# Interface swaps in an antibody Fv designed against a RelE/StbE toxin

The target is a type II toxin-antitoxin system mRNA interferase toxin of the RelE/StbE family, from the Terrabacteria group.

Target sequence: MPSYRSFVFTDTFLDSYTSRDFSAADRARFKRALRLLDEDERHPSLRLHQLQGPLAGVWSVSASDVLRITFERLDGGRKLLGVCSRHYDR

Starting Fv, numbered sequentially along each chain: VH: QVQLVESGGGVVQPGRSLRLSCAASGFRLKFNFVHWVRQTTGKGLEWVAIIRPVTDRKYYADSVKGRLTISRDNSKNTLYLQMNSLRVEDTALYYCARLFLGEDYTEGAFDIWGQGTMVTVSS VL: DIQMTQSPSTLSASVGDRVTITCRASQSIGSALAWYQQKPGKAPNLLIYKASTLQSGVPSRFSGSGSGTEFTLTISSLQPDDFATYYCQQSGGWYTFGQGTRVEIK

Predicted starting complex, target first:
């Protein structure tokens, strides 16, 4: 397992990452996105943004055109990982 | 294949309680943002509540705070709305709806809706 | 809260007509606007998100435009299946919906 410095992993995040909904290629894209997020959340390919309204405080990054990782921020710059998901417009 | 089905509506007197259910199929509630939204002829469509995946934090419209409680049972893939101290203005068709996750500012559109369950509060 | 106002409230039209429905936000919401179609006894169906992006499976006669505070849903050539009520919905803040526009046969 790669060494990450800023993440707090959850059982729900790991369950989503290993879900049958994702191929091995999808998981590789999630892993690359996690590496970039841990190194520099401002990396342009991540398209980092905050959700709005009743979901304010949830952040989203792109792992591909259709793949997303969500997280919330904790004290000290730590990131509580949320879920891996697919954008359903495709 | 992807579906949401609400149940548990009925006719009740003011001050009484009901519990609504929303059964999901074809996707997992624990990985998705599924909301309660209600519809009346007077006020139209009104967002009601969300329980976030992972943290289980709960958020409510001001009109229902303290009276309605959202919950989720991941093993049954079912979302619930416990409705207490019901008022006439809570009369509505109650939907559950799945948030469509877009790329930017679009994370607030709902792509999957159930058929709704009717709640009528009258004396 | 951000208020959404639709106009007109009711619209009578014939098959083949070009139909335009307007939605105005009380403050800027950028492009955070969706359009829904609802038929009697059915749930809303998502037509357009991000103001102008057509949802998968929606006929190309539907289009959306606008940004900021003014938004338009257009049906280029009205079909019998399009007689319904249309709602806009903003997500720039806590979600609110327009009051609806009923499109009925002339």

All structures and outcomes described here are computed predictions, and binding has not been measured.

## VH CDR-H2 and the surrounding loops

Trial 1 makes two VH swaps, P to I at position 53 and F to Y at position 100, and is disfavored by the calculation relative to the starting design. Originally, VH P53 grazes target V83, and VH F100 rests against target H87, Y88 and D89. The variant cannot be placed reliably, so neither swap can be singled out.

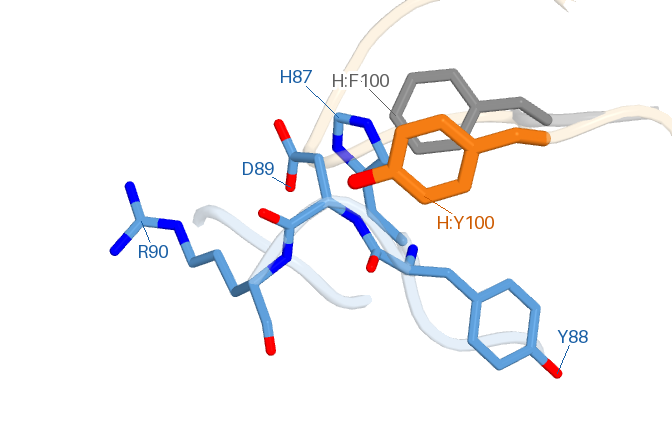
F to Y at VH position 100 is overlaid on the earlier pose near target H87, Y88, D89 and R90, with the old side chain gray, the new one orange and the target blue. These views use one predicted model apiece and draw its polar contacts as dashes; the text counts only contacts that most of the models share.

Trial 2 pairs T to I at VH position 55 with Y to R at VL position 95, and the calculation strongly disfavors it. Before the swaps, VH T55 only brushes target E72 and L80, while VL Y95 lies against target P54. No dependable pose emerges afterward. Aromatic rings pack well against proline, so losing that pairing may contribute.

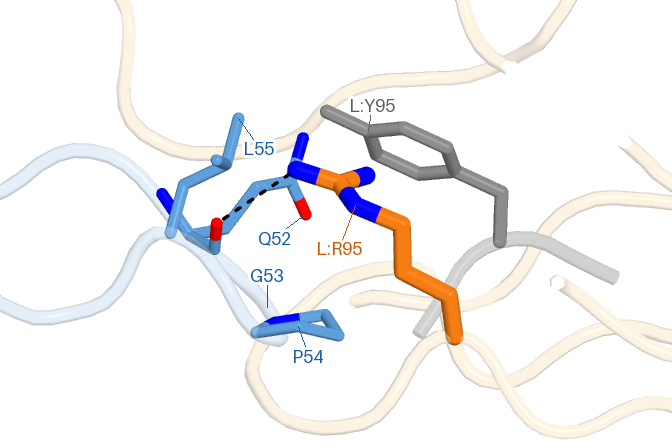
Y to R at VL position 95 is shown with target Q52, G53, P54 and L55.

In trial 3, K to S at VH position 30 and R to G at VH position 52 are together strongly disfavored. VH K30 forms a salt bridge with target D15. VH R52 forms another with target E72, hydrogen-bonds to the backbone of P54 and A56, and contacts L55 and V58. The variant's placement is uncertain, but serine and glycine have neither the charge nor the reach to reproduce these interactions.

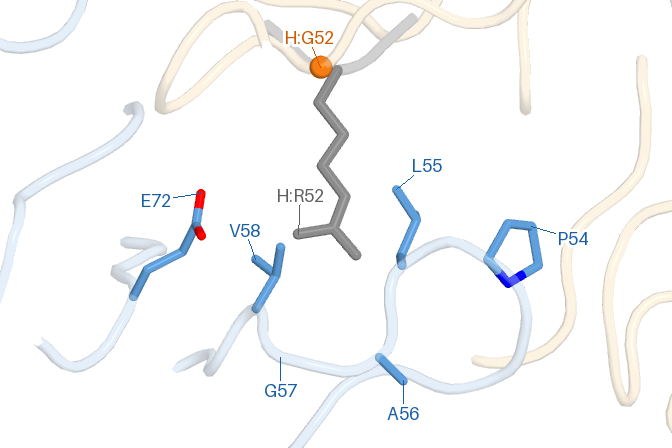
R to G at VH position 52 is shown with target P54 through V58 and E72.

Trial 4 combines Y to Q at VH position 59 with G to N at VL position 93 and is strongly disfavored. VH Y59 makes only slight contact with target P54, as does VL G93 with target Q52 and G53. Such marginal contacts do not explain the large effect, and the variant offers no trustworthy pose to inspect.

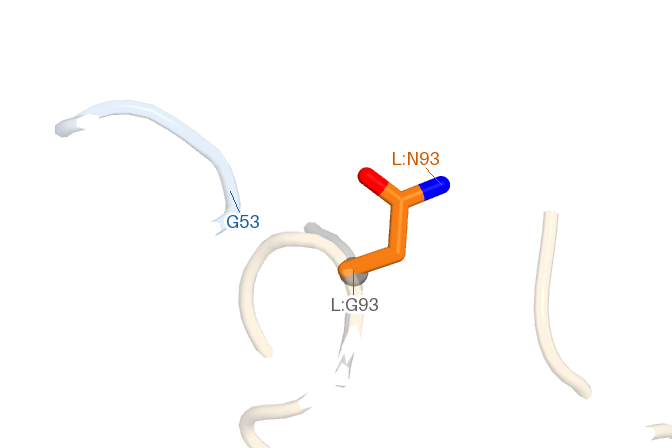
G to N at VL position 93 is overlaid on the earlier pose beside target G53.

## The target helix and the P54 and D89 loops

Trial 5 makes a single swap, F to K at VH position 31, which the calculation strongly disfavors. The phenylalanine covers T12, D15 and S16 on a target helix, whereas the lysine variant has no well-defined placement. Although lysine could in principle pair with D15, this patch appears to prefer a flat, nonpolar ring.

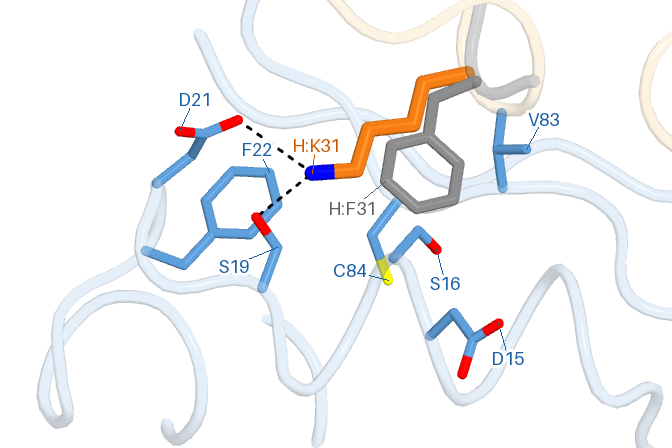
F to K at VH position 31 is shown with target residues including D15, S16, S19 and V83.

Y to D at VL position 95, in trial 6, is strongly disfavored. It removes the ring that meets target P54 and leaves the complex poorly defined. Variants with either charge here fare badly, which suggests a need for aromatic packing, though only this trial isolates the position.

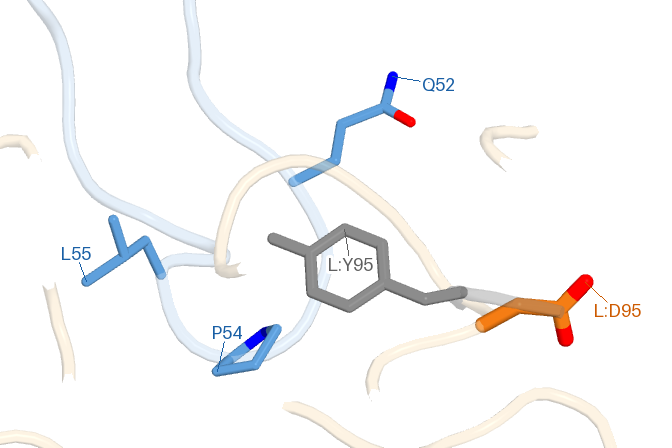
Y to D at VL position 95 is shown with target Q52, P54 and L55.

Trial 7 introduces V to A at VH position 54 and Y to M at VL position 49, and the calculation is essentially indifferent. VH A54 keeps target T12 and G82 but loses T10. VL M49 gives up the tyrosine's hydrogen bond and packing with target D89, and VH F100 also loses touch with D89. Gains elsewhere may compensate: VH K30 settles against target D15, and VH T55 hydrogen-bonds to target E72. Neither swap is kept.

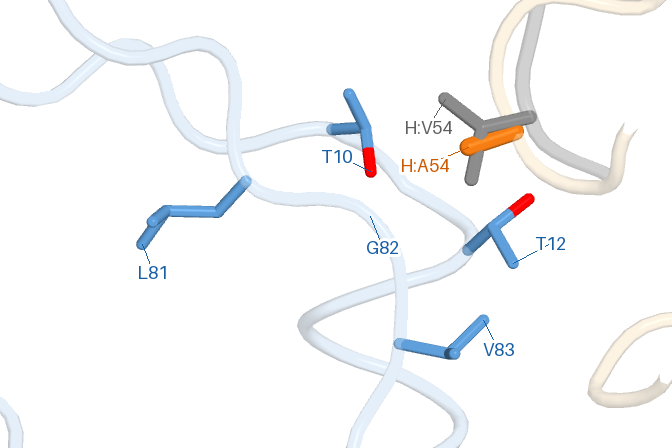
V to A at VH position 54 is shown with target T10, T12 and L81 through V83.

In trial 8, R to F at VH position 52 accompanies Y to P at VH position 105, a combination the calculation strongly disfavors. No reliable pose is obtained. Phenylalanine cannot supply the arginine's hydrogen bonds or its salt bridge to target E72. VH Y105 only skims target Q52, but proline could also distort its loop.

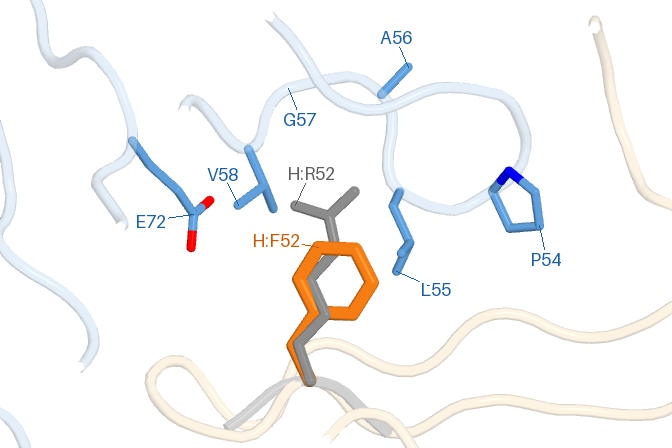
R to F at VH position 52 is shown with target P54 through V58 and E72.

## VH CDR-H3 and CDR-H1

Trial 9 swaps Y to S at VH position 105. It is strongly favored by the calculation and replaces the starting design as the best design so far. The position itself merely trades a faint contact with target Q52 for one with H49. Nearby, however, VH L101 gains packing against target L51, R68 and H87. Meanwhile, VH R98 parts from target Y88, VH E107 parts from target L51, and VH E103 loses its salt bridge to target R68. The smaller side chain may let CDR-H3 resettle and seat its leucine more snugly.

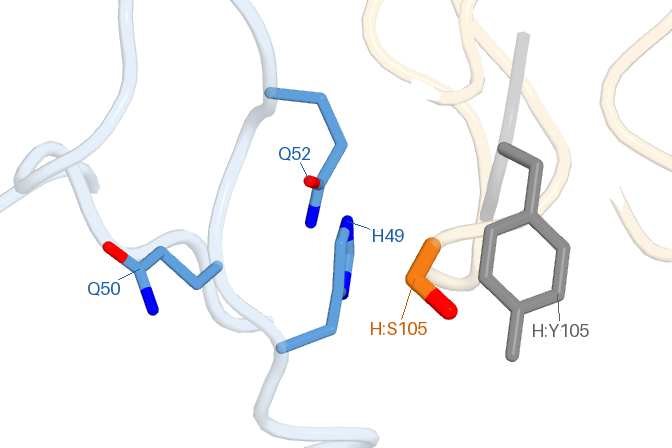
Y to S at VH position 105 is shown with target H49, Q50 and Q52.

Trial 10, F to Y at VH position 31, is disfavored against the best design so far. Both rings contact target T12, D15, S16 and V83, so the contacts leave the difference unexplained. Burying a hydroxyl without a partner is one possible cost.

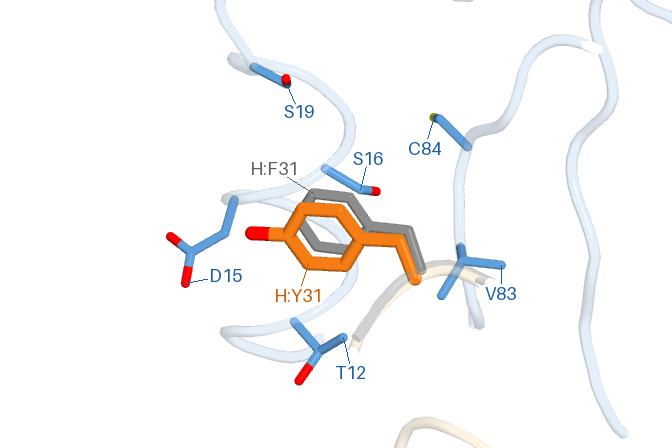
F to Y at VH position 31 is shown with target residues including T12, D15, S16 and V83.

Trial 11 joins N to I at VH position 32 with G to E at VL position 93, and the pair is strongly disfavored. VH N32 lightly touches target H87, and VL G93 borders target Q52 and G53; the new contacts are unresolved. Both variants that replace this glycine fare poorly, perhaps because space or backbone flexibility matters there, but each carries a second swap.

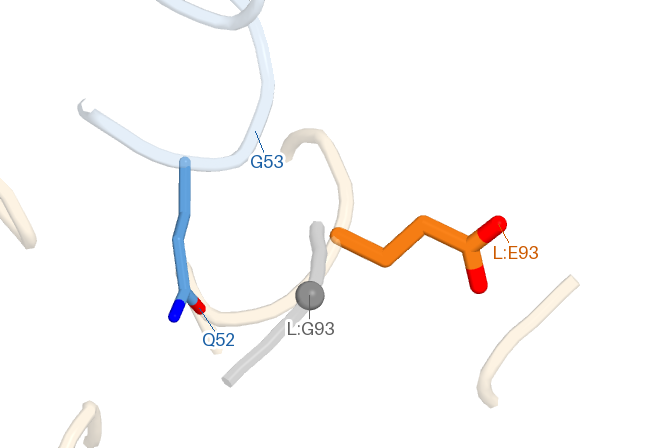
G to E at VL position 93 is shown with target Q52 and G53.

With L to R at VH position 101, trial 12 is strongly disfavored. The leucine nestles among target L51, R68 and H87, and its backbone hydrogen-bonds to R68. The variant lacks a credible pose, plausibly because it puts a long, positive side chain into a packed site beside a target arginine.

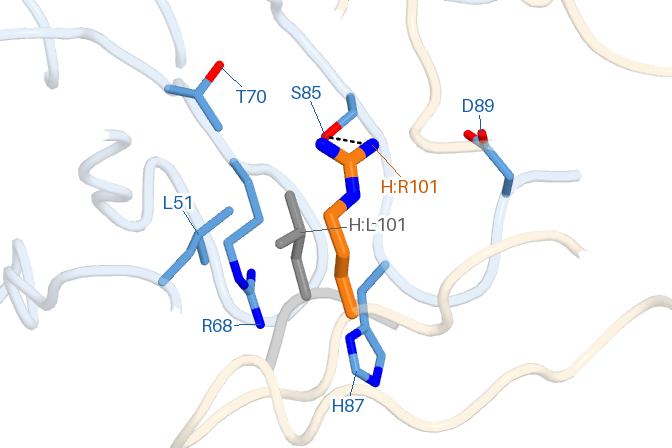
L to R at VH position 101 is shown with target residues including L51, R68, T70 and H87.

## The VH loops and neighboring VL contacts

Trial 13 combines G to E at VH position 108 with W to Y at VL position 94. The calculation favors the pair, and both swaps are carried forward. Where glycine has no stable contact, VH E108 lies against target L51 and Q52 and hydrogen-bonds to the Q52 backbone. VL Y94 preserves the tryptophan's contacts with target G53 and P54. VH S105 also gains packing against target Q52, while VH L101 loses its packing against target R68 and VH E103 approaches the like-charged target D65. The added coverage of Q52 may explain the gain, but neither swap is tested alone.

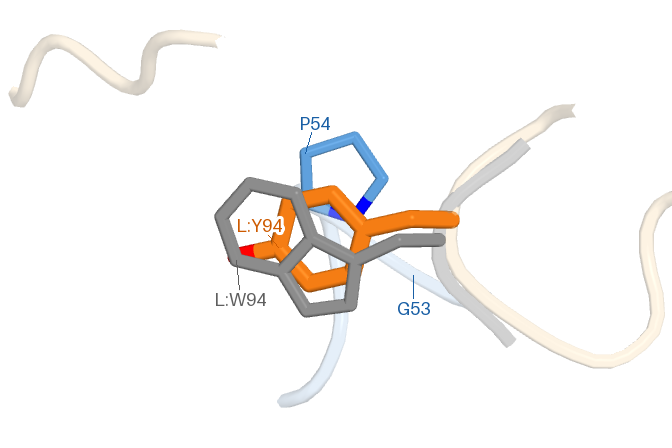
W to Y at VL position 94 is shown with target G53 and P54.

In trial 14, E to R at VH position 103 and Q to H at VL position 55 are favored together and join the best design so far. VH R103 still contacts target R47, giving up the salt bridge to it and a backbone hydrogen bond to target H49, but also removing the like-charge pairing with target D65. VL H55 replaces glancing contacts at target Y88, D89 and R90 with a hydrogen bond to D89, against which VH F100 now also packs. Relief of repulsion, better contact with D89, or both may be responsible.

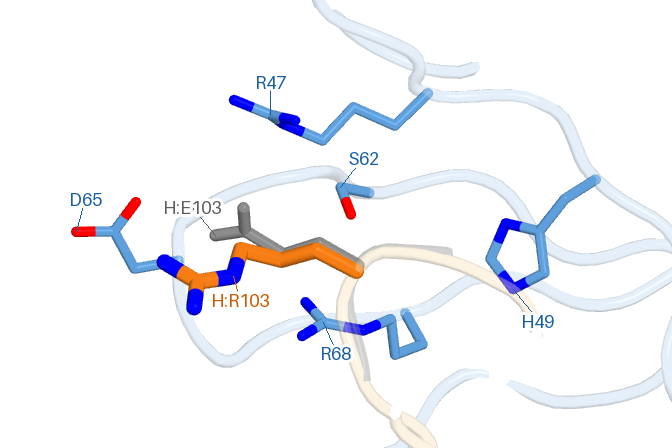
E to R at VH position 103 is shown with target R47, H49, S62, D65 and R68.

Trial 15 repeats F to Y at VH position 31 in this background, and the calculation again disfavors it. Contacts with target T12, D15, S16 and V83 are unchanged, so the cause remains unclear, but the preference for phenylalanine holds in both settings.

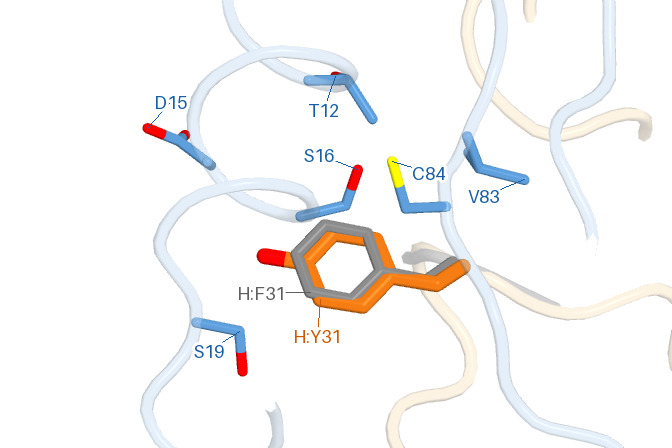
F to Y at VH position 31 is shown with target T12, D15, S16, S19, V83 and C84.

## The interface as a whole

The best design overall is that of trial 14, which the calculation strongly favors over the start. It carries R103, S105 and E108 in VH, and H55 and Y94 in VL.

Final Fv: VH: QVQLVESGGGVVQPGRSLRLSCAASGFRLKFNFVHWVRQTTGKGLEWVAIIRPVTDRKYYADSVKGRLTISRDNSKNTLYLQMNSLRVEDTALYYCARLFLGRDSTEEAFDIWGQGTMVTVSS VL: DIQMTQSPSTLSASVGDRVTITCRASQSIGSALAWYQQKPGKAPNLLIYKASTLHSGVPSRFSGSGSGTEFTLTISSLQPDDFATYYCQQSGGYYTFGQGTRVEIK

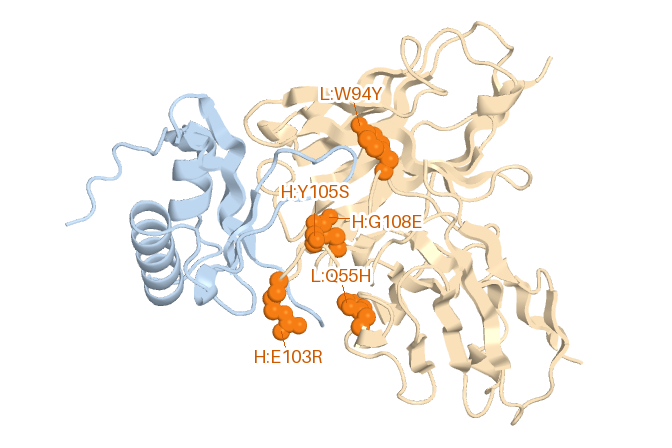
The final complex is shown with the target pale blue, the binder pale orange and the side chains that differ from the start as orange spheres.

The predictions favor a binder with phenylalanine at VH 31 against the target helix, leucine at VH 101 beside target L51 and H87, and aromatic rings at VL 94 and 95 around target P54. Positive side chains at VH 30 and 52 complement target D15 and E72, although their importance is inferred from paired swaps.

The clearest predicted gain comes from a small serine at VH 105. Further gains, each shared with a partner swap, accompany a glutamate at VH 108 that reaches target Q52, a hydrogen-bonding residue at VL 55 for target D89, and removal of the negative charge at VH 103 near target D65. The predictions argue against charged replacements at VH 31, VH 101 and VL 95, against even an added hydroxyl at VH 31 and, less certainly, against replacing VH R52 or VL G93.